# A nanobody against a hemerythrin-like domain, one change at a time

The target is a hemerythrin-like domain-containing protein from Burkholderiales, and the binder is a nanobody.

Target sequence: MMTLSWSDSLTLGVPVLDRMHREFVQRLARVQDADNEHLEPAWRALVEHAAEVFGAEDEWMQATGHAGAASHRSKHHVVLEVMREGLLQAGEGRLLQVREMARQLGSWFVHHVQTLDAALALHLRNTGVDQADSARQVTSSHGPPERILQPVP
Starting nanobody sequence: QVQLVETGGGSVQAGDSLTLSCAASERLDNIILVGWYRQVPGKEREPVAALFVEIGFTNYADSVEGRFTISRDNAKNTMYLRMSSLKPEDTAVYYCAARIYDEDGVEKYYWGQGTQVTVSS

Predicted structure:
Amino acid sequence: MMTLSWSDSLTLGVPVLDRMHREFVQRLARVQDADNEHLEPAWRALVEHAAEVFGAEDEWMQATGHAGAASHRSKHHVVLEVMREGLLQAGEGRLLQVREMARQLGSWFVHHVQTLDAALALHLRNTGVDQADSARQVTSSHGPPERILQPVP
Amino acid sequence: QVQLVETGGGSVQAGDSLTLSCAASERLDNIILVGWYRQVPGKEREPVAALFVEIGFTNYADSVEGRFTISRDNAKNTMYLRMSSLKPEDTAVYYCAARIYDEDGVEKYYWGQGTQVTVSS
Repeated sequence: MMTLSWSDSLTLGVPVLDRMHREFVQRLARVQDADNEHLEPAWRALVEHAAEVFGAEDEWMQATGHAGAASHRSKHHVVLEVMREGLLQAGEGRLLQVREMARQLGSWFVHHVQTLDAALALHLRNTGVDQADSARQVTSSHGPPERILQPVP
Repeated sequence: QVQLVETGGGSVQAGDSLTLSCAASERLDNIILVGWYRQVPGKEREPVAALFVEIGFTNYADSVEGRFTISRDNAKNTMYLRMSSLKPEDTAVYYCAARIYDEDGVEKYYWGQGTQVTVSS
């Protein structure tokens, strides 16, 4: 399986987005290269970074009135829930499922950057927001991960 | 008032194949997952298969992996469970389910009424 690597096709020309997205690619590569002993901590680190990236993007979209914000934010929320389910599966020893999730996430990330994040980048340039030096840190507000397939009350 | 309706259940012999369908009464947006669950009388409802719509990831219970396949026809707003190499242990009521975010960002869960699958030796 090919490890996702950074390429010019992922560059959006907004320095803070490009830095956060490059770190995402690096952490995903660490997951893909991890042996079984190191898979869970690598996945956890990726989940934490994803929460930061998605949180920052969501905040910028809301603060600047981006027309696509609601739909874009919903995709972030769905993917983050899937990634948190992967953390539960890693803790249960279902490592092959986590590896498959990582592979699918790579394909998703490329598409998401080139479509929804590209639109966000254009919007940010048009509104004059310059995020050149650092990303805002966003702490997760979610409680413990839920089992996605749990029965409902 | 979304309703999920399962069809395709019935009685078959061990080794046979069967395909269940689940149609939603209206289009569902912002879907987290669609899935199949099953229940044997006197036991808890258990997950069988899930499709995580945004990233296309599928997950299966160990007991059905390699034999069952979940899929979705986006145009028809319908999901399927193809069951092959059926065993008597697969006898249960099968439920489809969908987990979504509504327009206010609140999670909603929808369940079908279930369809019986009976597998004879």

Residue numbers simply count along each chain, so the nanobody's do not follow an antibody numbering scheme. Nothing here was tested at the bench: the structures, and every effect on binding, are a model's predictions.

The predicted site lay mostly on target helices, with R94 in a loop and a tail segment, I148 to V152, alongside. It mixed greasy residues (V78, V82, W108, L149) with charged ones (K75, E81, R94). In the starting nanobody, CDR2 did much of the work. F52 and I55 sat against V82, F57 lay on Q97 and M101, and E54 paired with K75. From CDR3, R99 formed a salt bridge with the target's E81, and Y101 lay on H77 and V78. Framework residue D62 paired with R94, while Y109 and W111 covered V152.

In each round, a change was made to the current lead, meaning the best design so far.

## Round 1: E54Q

The first change was E54Q, in CDR2. It was predicted to be damaging, so the starting design remained the current lead. E54 had formed a salt bridge with the target's K75, a hydrogen bond to W108 and packing against both. Glutamine is similar in size but carries no charge, so losing the attraction to K75 probably hurt. The model could not place Q54 with confidence, so its new contacts are unknown.

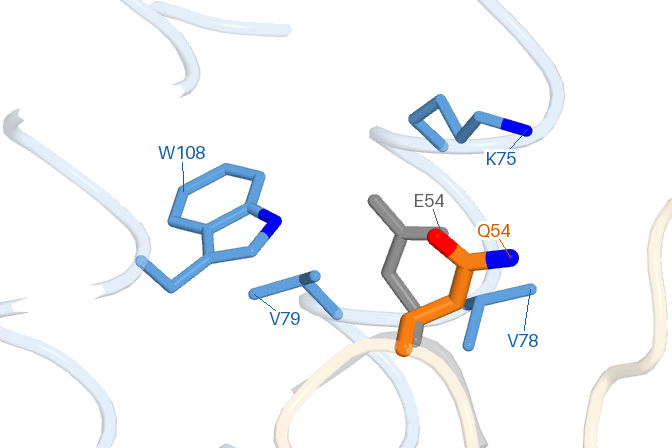
E54Q at the target's K75, V78, V79 and W108, with the old side chain in gray, the new one in orange and target residues in blue. Throughout, dashed lines are the polar contacts of just the one model drawn; the description keeps to bonds found in a majority of the models.

## Round 2: I55F

Next door in CDR2, the change was I55F. By the model, this version was less likely to bind than the current lead, which stayed in place. I55 had nestled against the target's V82 and W108. Phenylalanine is also greasy but bulkier, and it may not have fitted the space that isoleucine filled. That remains a guess, since F55 had no reliable predicted position.

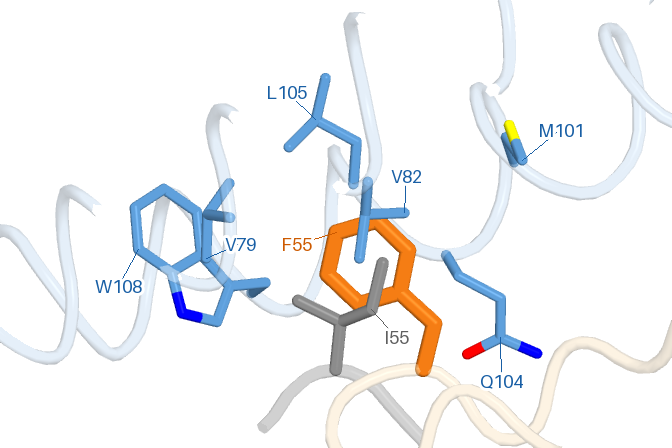
I55F near the target's V79, V82, M101, Q104, L105 and W108.

## Round 3: Y101H

This round moved to CDR3 with Y101H. The change was predicted to be tolerated, ranking about level with the current lead, and it was not carried forward. Y101 had made a hydrogen bond to the target's H77 and packed on H77 and V78. H101 kept the packing on H77, lost V78, and made hydrogen bonds to S74 through both its side chain and its backbone. The new polar contacts may have offset the smaller greasy contact.

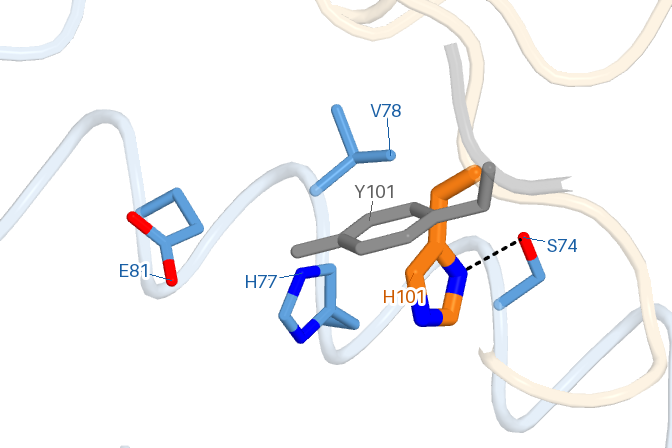
Y101H beside the target's S74, H77, V78 and E81.

## Round 4: E54R

Back at position 54, the change was E54R, a reversal of charge. It ranked far lower than the current lead, which was kept. The glutamate had been paired with the target's K75, and an arginine there would put two positive charges in the same neighborhood. Repulsion is a likely reason for the large predicted loss, although R54 itself could not be placed confidently. Removing the charge in round 1 had also hurt.

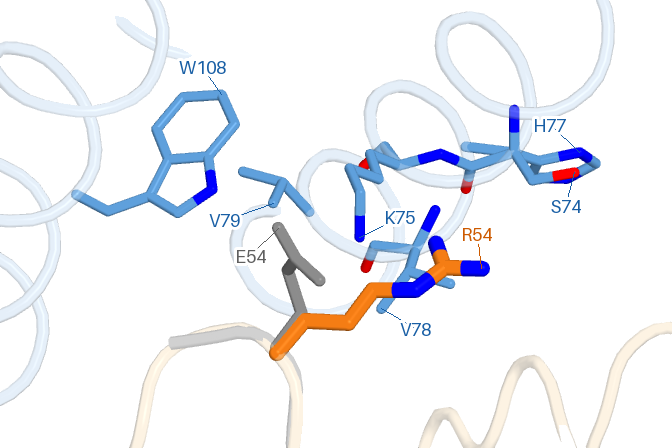
E54R, laid onto the earlier design's pose, near the target's S74, K75, H77, V78, V79 and W108.

## Round 5: F52L

The change here was F52L, again in CDR2. It made a poorer predicted binder, and the current lead was still the starting design. F52 had packed on the target's V82 and on I148 in the tail. Leucine is greasy too, but it is smaller and has no aromatic ring, so it probably covered less of that surface. The model gave no dependable placement for L52 to confirm this.

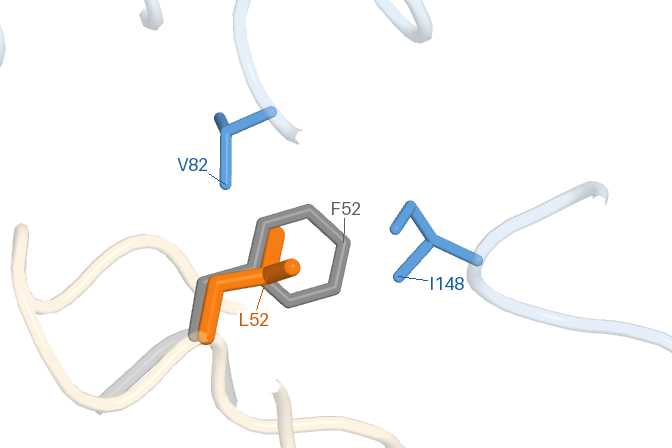
F52L at the target's V82 and I148.

## Round 6: G56N

Position 56, also in CDR2, was changed from glycine to asparagine: G56N. This version was more likely to bind, by the model, and became the current lead. The local contacts say little about why. Both G56 and N56 only grazed the target's Q104, and the one other gain was I55 reaching V79. That extra greasy contact may have helped, but it is a thin explanation.

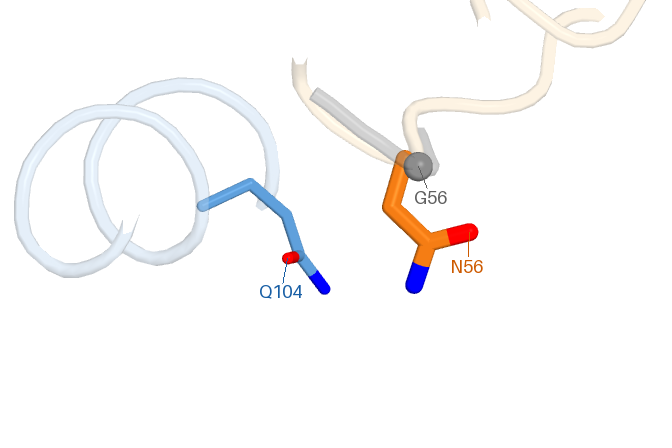
G56N near the target's Q104.

## Round 7: G105Y

With N56 in place, the next change was G105Y, in CDR3. It was superior to the current lead by the score, and by a large margin, so it was carried forward too. G105 had made no lasting contact with the target. Y105 packed on A70, S71 and S74, a stretch of helix with small side chains. A large aromatic ring probably gained buried surface where glycine had offered none.

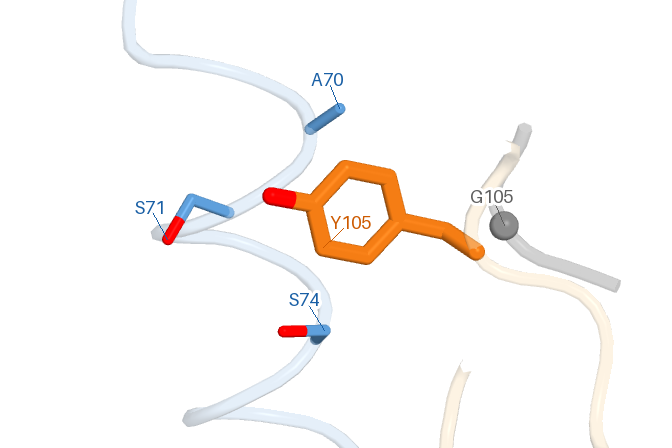
G105Y on the target's A70, S71 and S74.

## Round 8: F57Y

The current lead now carried N56 and Y105, and the change was F57Y in CDR2. The model ranked it about even with the lead, which stayed as it was. Y57 kept the packing of F57 on the target's V82 and M101 and added hydrogen bonds to Q89 and Q97. Elsewhere, the binder's Y37 gained a hydrogen bond to the backbone of L149, while A50 lost its packing on L149. The added polar contacts brought no clear predicted benefit, perhaps because burying a hydroxyl has its own cost.

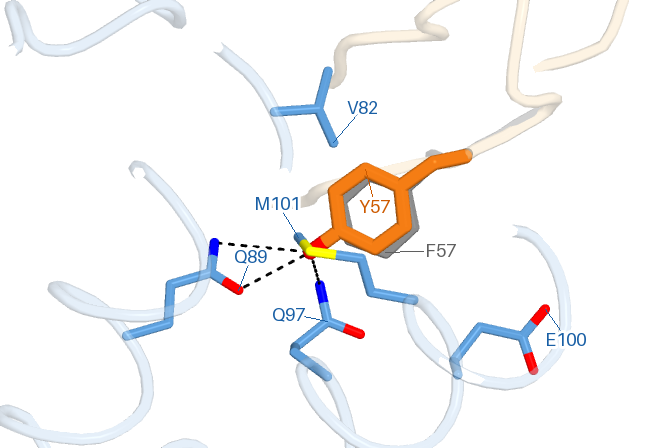
F57Y among the target's V82, Q89, Q97, E100 and M101.

## Round 9: R99K

The change was R99K in CDR3, which swapped one positive side chain for another. It was predicted to be strongly damaging, and the lead was unchanged. R99 had held a salt bridge with the target's E81, whereas K99 hardly reached that residue. Keeping the charge was evidently not enough if the pairing was lost. Nearby, Y101 shifted its packing from S74 to H77, and Y105 gave up S71 but gained a hydrogen bond to the backbone of A70.

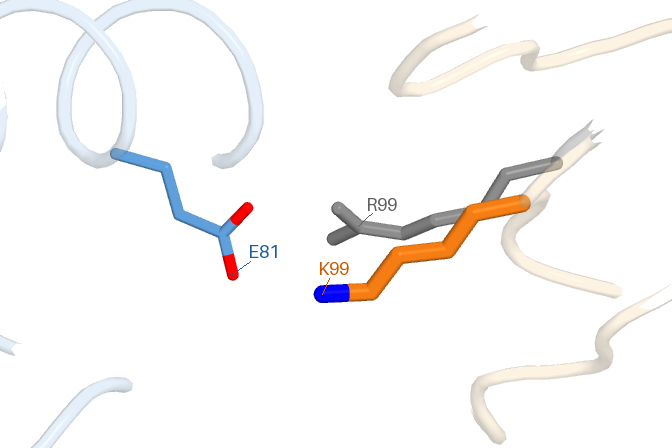
R99K beside the target's E81.

## Round 10: E107P

Further along CDR3, the change was E107P. This was a far poorer predicted binder, and the current lead held. On paper the swap had some appeal, because E107 sat close to the target's E81, and two negative charges repel. P107 removed that clash but made no lasting contact of its own, and A50 lost its packing on L149. Proline restricts the backbone, so it may have disturbed the loop, though the contacts do not prove it.

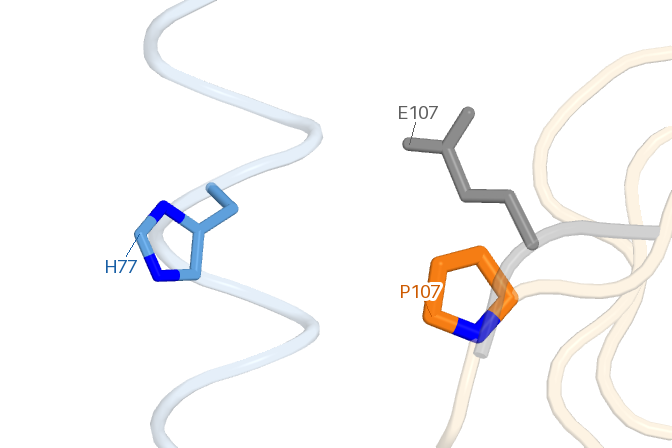
E107P near the target's H77.

## Round 11: Y105N

The tyrosine gained in round 7 was changed in turn: Y105N. The result ranked far below the current lead, so Y105 stayed. N105 made a hydrogen bond to the target's S74 but lost the packing on A70, S71 and S74. The whole predicted pose shifted as well, and P47 came away from L149 and Y101 from S74. One polar contact probably could not replace the broad aromatic surface.

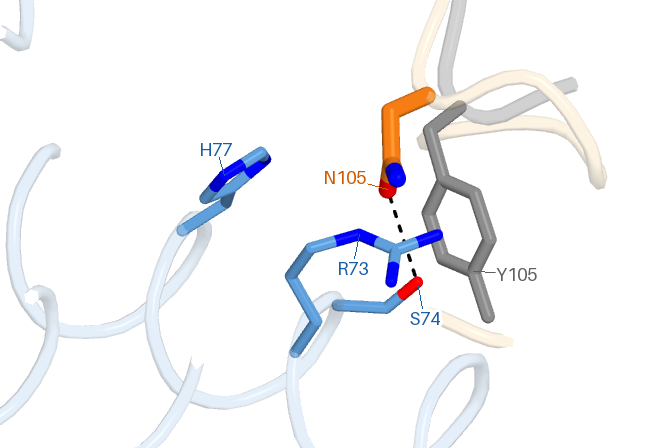
Y105N near the target's R73, S74 and H77, with the old binder laid onto the new pose.

## Round 12: R99N

Position 99 came up again with R99N. The change was predicted to be damaging, though less severely than lysine had been, and the current lead remained. N99 made no lasting contact with the target, so the salt bridge to E81 was gone, and N59 also lost its packing on L149. Losing the charge pair probably explains the drop. The contacts do not explain why lysine, which is positively charged, fared worse than neutral asparagine.

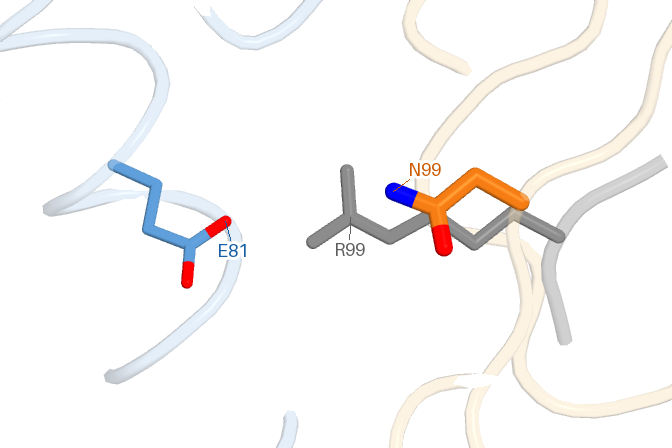
R99N at the target's E81.

## Round 13: N56I

The asparagine from round 6 was the next residue altered, by N56I. It was inferior to the current lead by the score, and N56 was retained. Like the asparagine, I56 only brushed the target's Q104. A greasy side chain beside a polar glutamine may be a poorer match, but with contacts this similar, the cause remains open.

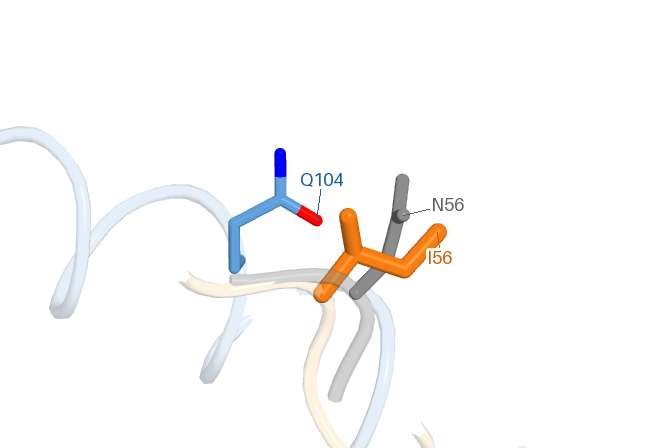
N56I near the target's Q104.

## Round 14: Y101Q

Position 101 returned with Y101Q. By the model this was less likely to bind, and the current lead did not change. In the lead, Y101 packed on the target's S74; Q101 made a hydrogen bond to S74 instead. Around the target's R94, N59 and the backbone of Y60 gained hydrogen bonds, and E65 gained a salt bridge. Even so, the ranking fell, perhaps because glutamine lacks the tyrosine's aromatic surface.

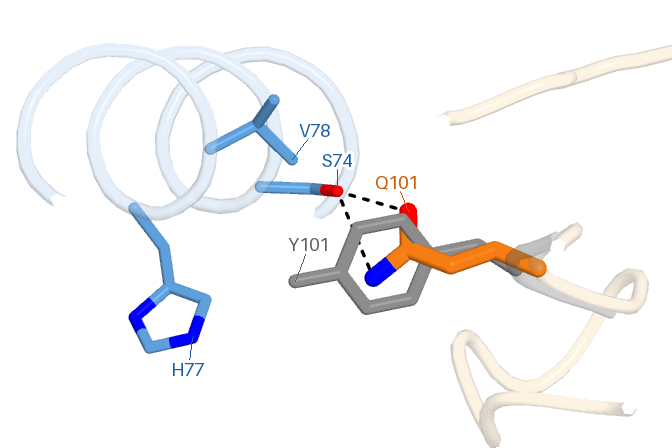
Y101Q beside the target's S74, H77 and V78.

## Round 15: Y105D

The change this time was Y105D. It was predicted to be highly damaging, and the lead kept its tyrosine. D105 was not idle: it formed a salt bridge with the target's R73 and both bonded to and packed on H77. But the packing on A70, S71 and S74 was gone, and I32 lost V78. As with asparagine, new polar contacts probably did not make up for the lost aromatic packing.

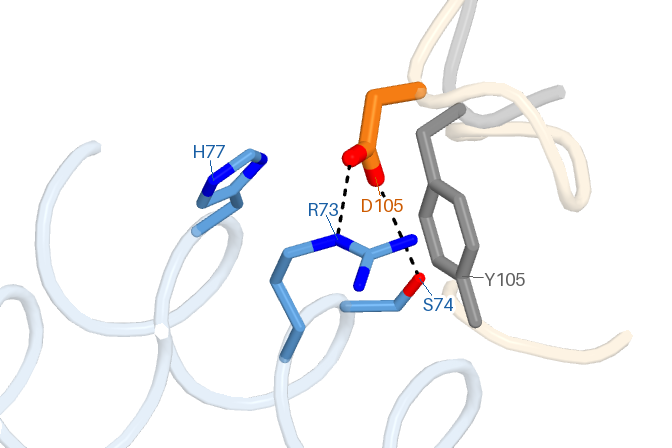
Y105D near the target's R73, S74 and H77, with the old binder laid onto the new pose.

## Round 16: Y101K

Position 101 was altered once more, by Y101K. It ranked much lower than the current lead, which therefore stood. K101 formed a salt bridge with the target's E81 and reached H77, with a hydrogen bond and packing. Meanwhile I32 lost V78, and P47 and A50 both lost L149. The new charge pair probably came at the expense of greasy contacts elsewhere.

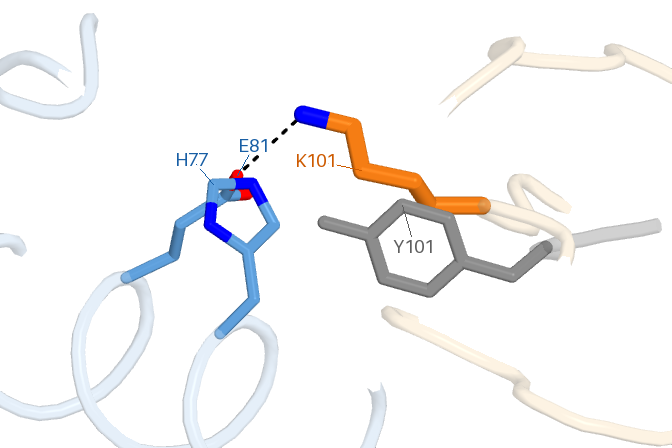
Y101K at the target's H77 and E81, with the old binder laid onto the new pose.

## The final design

The best design overall was the starting nanobody with G56N + G105Y. It was a far better predicted binder than the start, although the model was only moderately confident in its interface.

Final nanobody sequence: QVQLVETGGGSVQAGDSLTLSCAASERLDNIILVGWYRQVPGKEREPVAALFVEINFTNYADSVEGRFTISRDNAKNTMYLRMSSLKPEDTAVYYCAARIYDEDYVEKYYWGQGTQVTVSS

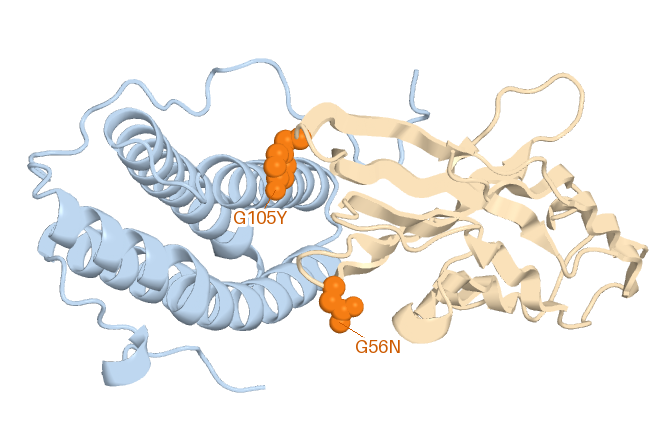
The whole final complex, with the target in pale blue, the binder in pale orange and the side chains that differ from the start as orange spheres.

## What this target wants from a binder

The predictions favor a negative side chain at position 54, facing the target's K75; neutral and positive replacements both ranked lower. At 52 and 55, they favor the original phenylalanine and isoleucine against V82, and greasiness alone did not rescue the swaps tried. Position 57 accepted either phenylalanine or tyrosine.

In CDR3, the clearest preference is for tyrosine at 105, lying on A70, S71 and S74. Glycine, asparagine and aspartate all ranked far lower there. Arginine is favored at 99, where it pairs with E81, and lysine was no substitute. At 101, tyrosine is the safe choice: histidine was tolerated before Y105 was present, but glutamine and lysine, tried afterwards, ranked lower. Proline at 107 is best avoided, even though the glutamate there sits near another negative charge. Asparagine is preferred at 56 over glycine and isoleucine, for reasons the contacts leave unclear.

The broader lesson is to be wary of trading a well-packed side chain for a new hydrogen bond or salt bridge. At 101 and 105, such contacts often appeared in versions that the model ranked lower.